The target is aldoketomutase from a Porticoccaceae bacterium.

Target sequence: MSTYLTATGIAVSDLDASTNFYKEILGMVVHRTITLDIMVENILGFDGVRGTAILLMQYHDKRNCKDLPTKLVFNVPDVRSIIETARAANVDIYKEAAEYESMGGSIIGLIKDPDGYLIELMQKPAKK

Starting nanobody, numbered sequentially rather than by an antibody scheme: QVQLVESGGGLVQPGGSLRLSCAASGSTFIFDIMGWYRQAPGEQRESVASMLKSGTANYADSVKGRFTISRDNAKNTVALQMNSLKPEDTAVYYCHAIVWRDGLPVFYWGQGTQVTVSS

Every structure and every effect described here is computed, not measured.

## Round 1: T28D

What happens when T28D places an acidic side chain in the binder's CDR1?

Result: Predicted binding is stronger. Neither the threonine nor the aspartate keeps a steady contact with the target, so the interface offers no direct explanation. An indirect effect on the loop's shape or charge is possible. The T28D design becomes the current lead.

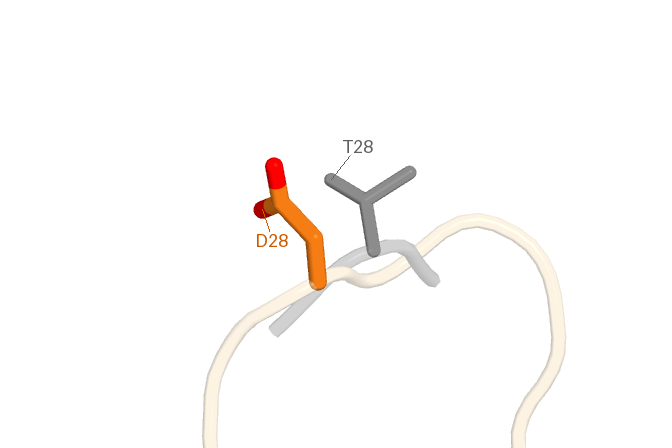
T28D, with no target residue near enough to draw; in all close-ups the old side chain is gray, the new one orange and target residues blue. Dashes in these pictures mark polar contacts in a single prediction; the text follows the consensus of the predictions, so the two can differ.

## Round 2: L104Y

How does the current lead respond to L104Y, which swaps a CDR3 leucine for a larger aromatic residue?

Result: Predicted binding is much weaker. L104 rests against P77 in a target loop, a pairing of nonpolar side chains. With tyrosine, the complex cannot be modelled reliably, so its contacts are unknown. The rigid ring may be too bulky for this spot. L104 stays.

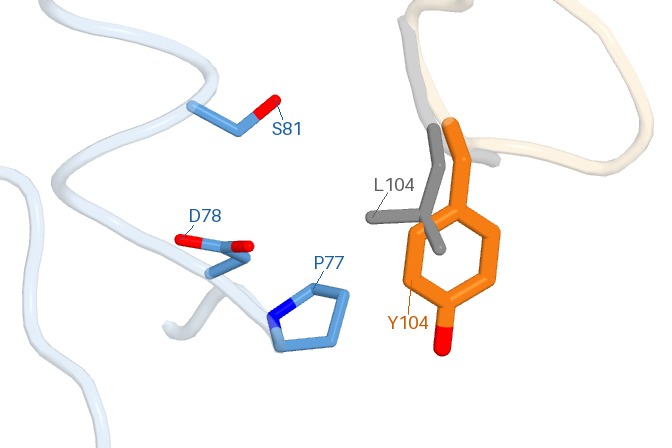
L104Y beside target residues P77, D78 and S81.

## Round 3: D32N

D32N turns a CDR1 aspartate into its neutral amide counterpart. What follows?

Result: The substitution makes predicted binding much stronger. The binder's D32 lies against the target's E24, bringing negative charges together. N32 keeps that contact and adds a hydrogen bond to E24. Asparagine is nearly the same size as aspartate but can donate a hydrogen bond, so it probably replaces repulsion with attraction without disturbing the fit. The current lead now carries T28D and D32N.

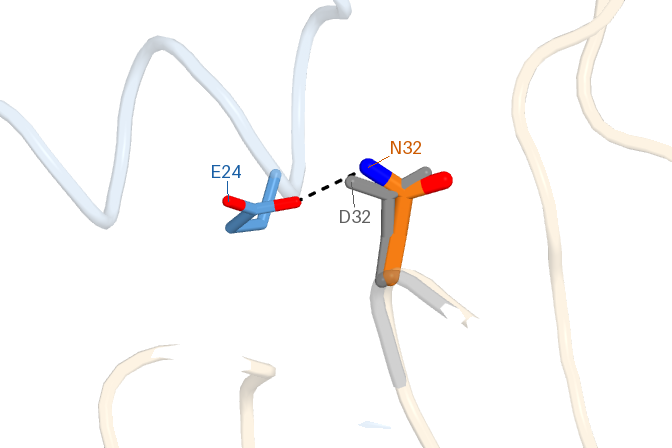
D32N next to the target's E24.

## Round 4: P105L

What does P105L do in the binder's CDR3?

Result: Binding is predicted to be far weaker. P105 sits against the target's S81, and leucine reaches I82 and T85 as well. Elsewhere, however, the binder's Y37 loses its hydrogen bond to the backbone of target A88, and S47 loses its snug fit with A88 and its backbone hydrogen bond to target N90. New contacts from the binder's S50 and N58 evidently do not compensate. Proline restricts the backbone, so it may hold CDR3 in a shape that seats the whole binder well. P105 is retained.

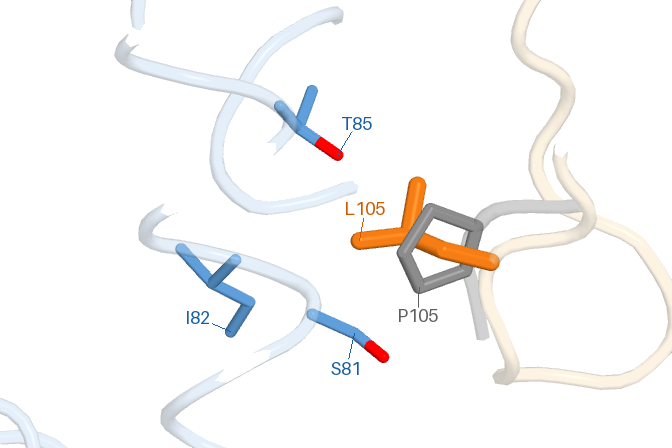
P105L with target residues S81, I82 and T85.

## Round 5: W100D

W100D exchanges a CDR3 tryptophan for a small, charged residue. How does the design fare?

Result: Predicted binding becomes much weaker. W100 donates a hydrogen bond to the backbone of the target's E24 and nestles against target residues I25, L26, G27 and I82. The aspartate variant yields no dependable model of the complex. Aspartate can neither cover this largely nonpolar patch nor donate that hydrogen bond, which likely explains the loss. The current lead is unchanged.

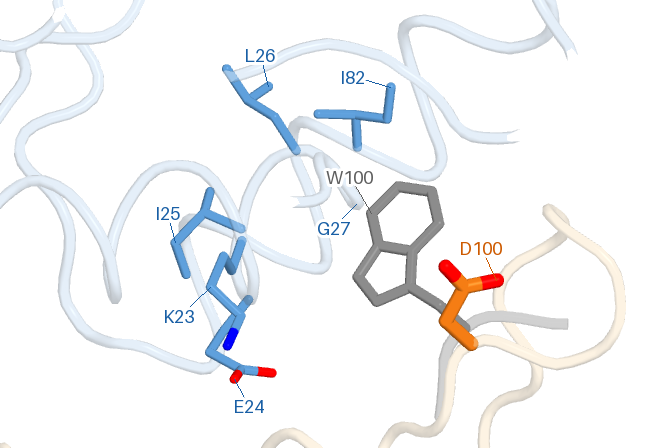
W100D, with the variant laid onto the earlier design's pose, among target residues K23, E24, I25, L26, G27 and I82.

## Round 6: Y59F

What is the effect of Y59F, which removes a hydroxyl group from the binder's CDR2?

Result: Predicted binding is essentially unchanged. Tyrosine and phenylalanine both only graze the target's N90, so the hydroxyl appears to contribute little. The current lead keeps Y59.

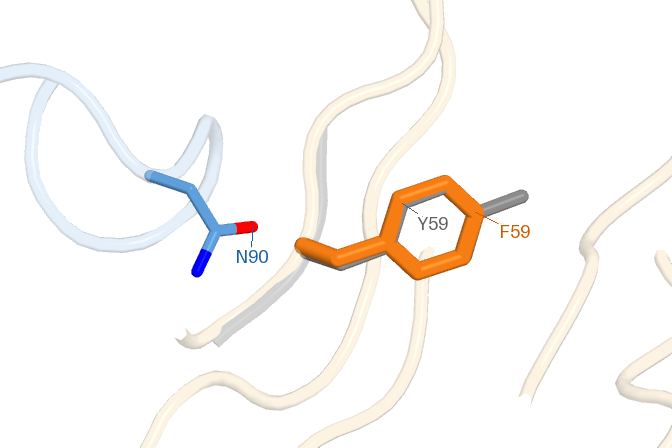
Y59F near the target's N90.

## Round 7: F107H

F107H puts a smaller, more polar ring into CDR3. Which way does the prediction go?

Result: The variant has much weaker predicted binding. F107 lies against E84 and T85 on a target helix. Histidine keeps these contacts and adds hydrogen bonds to T85 and the backbone of target S81. The binder's S50, N58 and P105 also gain contacts, but its S47 loses its hold on target A88 and N90. A nonpolar ring may suit this surface better, since polar groups must give up water to form interface hydrogen bonds. F107 remains.

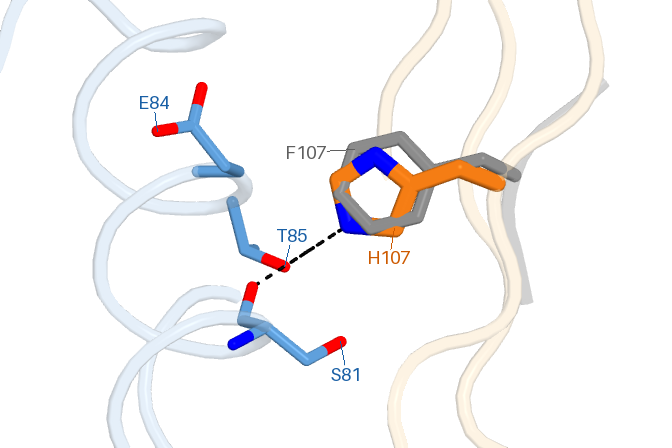
F107H alongside target residues S81, E84 and T85.

## Round 8: K53S

What comes of K53S, which replaces a long, basic CDR2 side chain with a short, neutral one?

Result: Predicted binding is far weaker. K53 makes only glancing contact with the target's E24, whereas serine forms a hydrogen bond to it, so the contacts alone do not explain the drop. Charges attract over a distance, and the lysine's positive charge near E24 may be worth more than the new bond. K53 is kept.

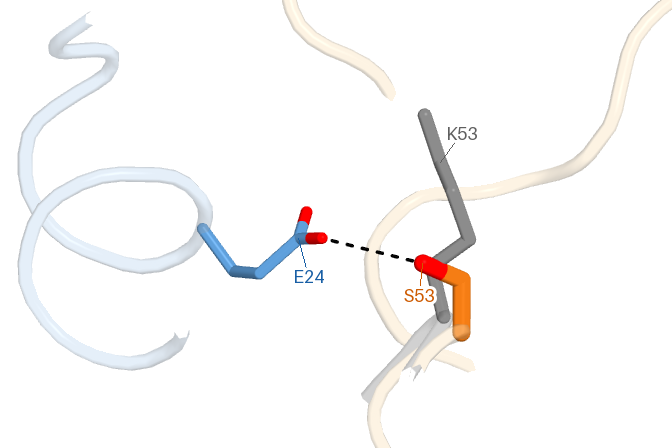
K53S and the target's E24.

## Round 9: W100N

How does the current lead fare with W100N, which puts a neutral amide in CDR3?

Result: Binding is expected to be much weaker. Asparagine merely brushes the target's E24, losing tryptophan's backbone hydrogen bond and its contacts with target I25, L26, G27 and I82. Since both a charged and a neutral small residue fare poorly, the main cause is probably the loss of the large ring. W100 stays in place.

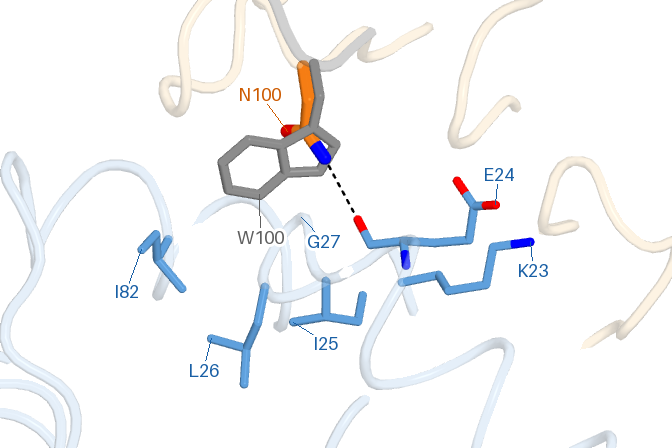
W100N amid target residues K23, E24, I25, L26, G27 and I82.

## Round 10: S50N

S50N trades a CDR2 serine for a larger polar residue. What is the outcome?

Result: The change leaves predicted binding far weaker. S50 fits against the target's A89 and forms hydrogen bonds to the A89 backbone and to target N90. With asparagine, the binder's placement is too uncertain to interpret. There may simply be no room for a longer side chain. The current lead retains S50.

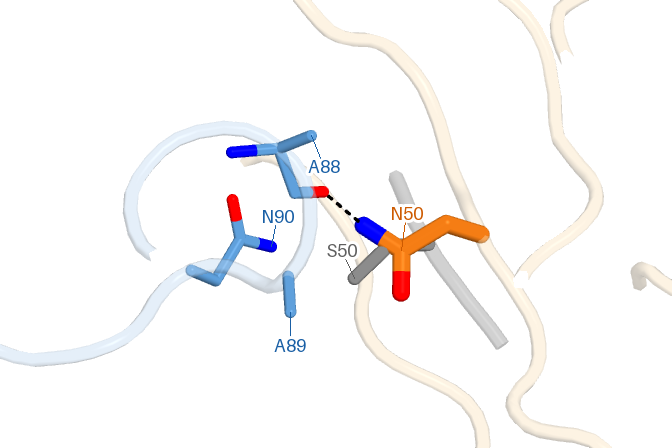
S50N facing target residues A88, A89 and N90.

## Round 11: L52I

What happens when L52I replaces a CDR2 leucine with its isomer?

Result: Much weaker binding is predicted. Both residues lie against N20 and E24 on a target helix, so the contacts do not account for the difference. Isoleucine branches closer to the backbone, which might strain the loop or worsen the fit. The substitution is not carried forward.

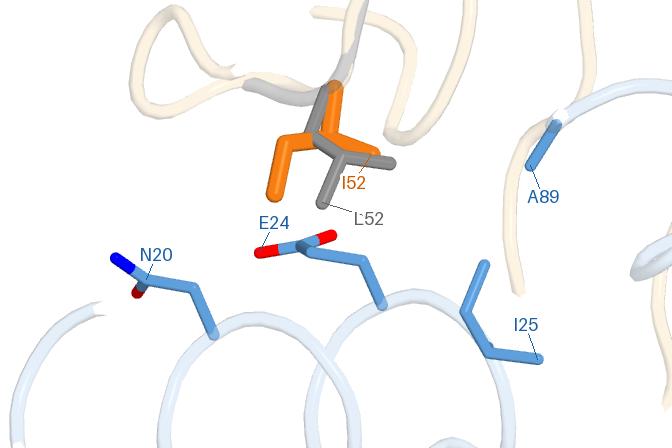
L52I with target residues N20, E24, I25 and A89.

## Round 12: N58W

N58W brings a large aromatic side chain into CDR2. How does it compare with the current lead?

Result: Its predicted binding is much weaker. N58 rests against the target's N90, and tryptophan keeps that contact while adding a hydrogen bond. However, the binder's Y37 and S47 lose their hydrogen bonds to the backbone of target A88, and Y37 no longer sits against that residue. The binder's S50 bonds to the A88 backbone instead. The bulky ring plausibly nudges the framework out of position. N58 stays.

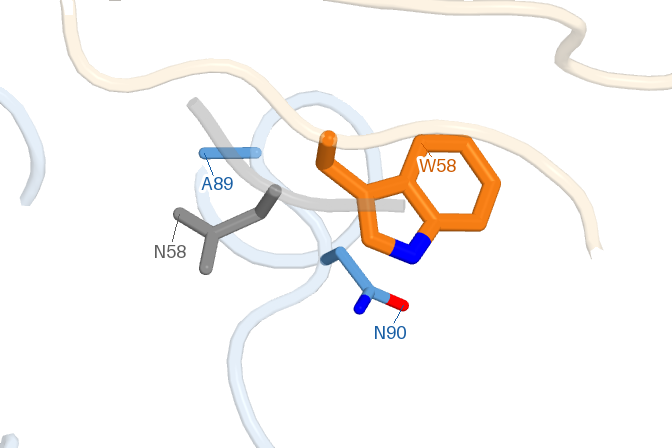
N58W beside target residues A89 and N90.

## Round 13: L52E

What does an acidic residue do in CDR2, introduced by L52E?

Result: Predicted binding is again far weaker. Where leucine sits firmly against the target's N20 and E24, glutamate hardly meets either. The binder's S50 shifts from target A89 to A88, and its N58 picks up A89, while its S47 loses a backbone hydrogen bond to target N90. Repulsion from E24 and the loss of nonpolar contact are likely causes. The current lead does not change.

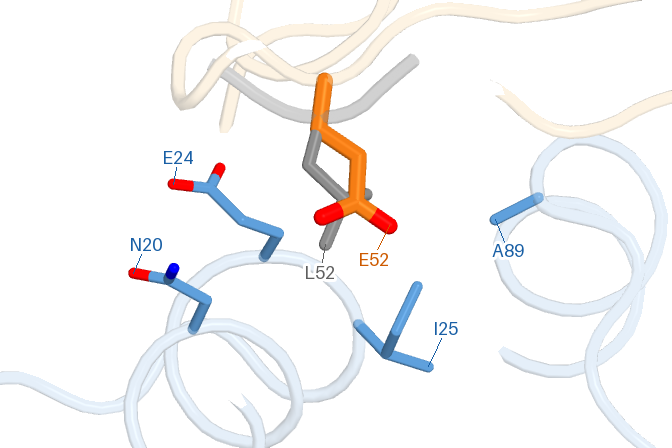
L52E near target residues N20, E24, I25 and A89.

## Round 14: L104V

L104V shortens a nonpolar CDR3 side chain. What does that do?

Result: Predicted binding stays about the same. Valine loses leucine's contact with the target's P77 and makes no other lasting one, so that contact seems dispensable. Together with L104Y, this suggests that the position tolerates a smaller side chain more readily than a bulkier one. The current lead keeps L104.

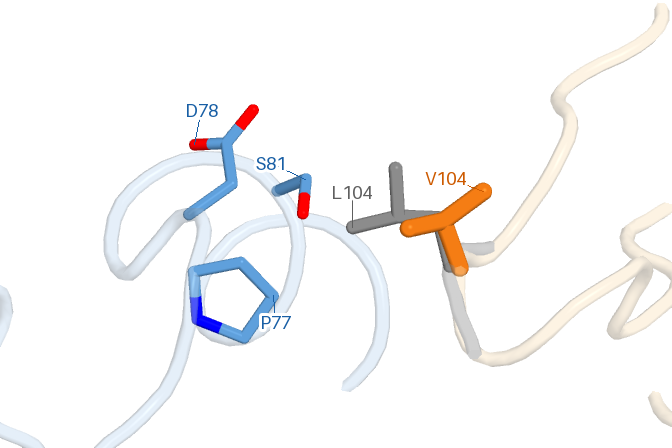
L104V by target residues P77, D78 and S81.

## Round 15: L52Y

How does L52Y, which places an aromatic ring in CDR2, affect the design?

Result: It gives stronger predicted binding. Tyrosine keeps leucine's contacts with the target's N20 and E24 and extends to F21 and I25. The binder's I33 and K53 also settle against E24, while its S50 gives up target A89 and N90 for a hydrogen bond to the A88 backbone. The ring probably covers more nonpolar surface on the helix, without glutamate's charge or isoleucine's early branch. L52Y joins the current lead.

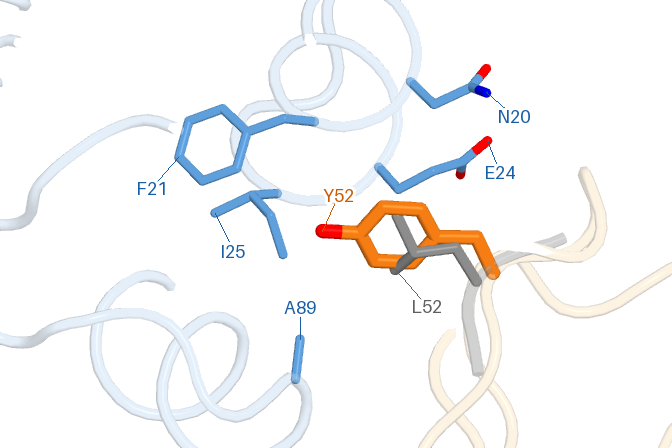
L52Y with target residues N20, F21, E24, I25 and A89.

## The final design

The best design overall combines T28D, D32N and L52Y. Its predicted binding is much stronger than the starting nanobody's, and its interface is modelled with confidence.

Final sequence: QVQLVESGGGLVQPGGSLRLSCAASGSDFIFNIMGWYRQAPGEQRESVASMYKSGTANYADSVKGRFTISRDNAKNTVALQMNSLKPEDTAVYYCHAIVWRDGLPVFYWGQGTQVTVSS

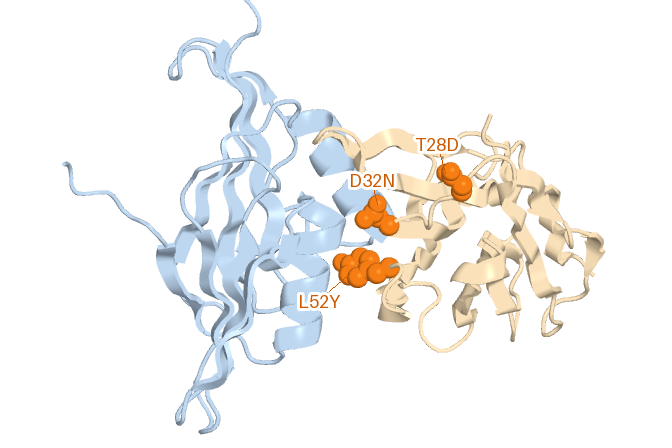
The whole final complex, with the target in pale blue, the binder in pale orange and side chains that differ from the start as orange spheres.

## What this target wants from a binder

Around the target's E24, the predictions favor a neutral hydrogen-bond donor at binder position 32, lysine at 53 and tyrosine at 52, which also reaches target F21 and I25. Acidic residues at 32 or 52 are disfavored, as is isoleucine at 52.

In CDR3, the predictions favor W100 over the target's I25, L26, G27 and I82, with P105 and F107 against the helix bearing S81, E84 and T85. Small polar residues at 100, leucine at 105 and histidine at 107 all weaken predicted binding.

At the target's A88 to N90, the modelled interface uses hydrogen bonds from the binder's Y37, S47 and S50. The predictions favor keeping positions 50 and 58 compact. Binder positions 59 and 104 accept modest trimming, though tyrosine at 104 is disfavored, and aspartate is preferred at 28 for reasons the contacts do not reveal. Overall, the predictions favor compatible charge and a close fit over extra hydrogen bonds that come at the expense of existing contacts.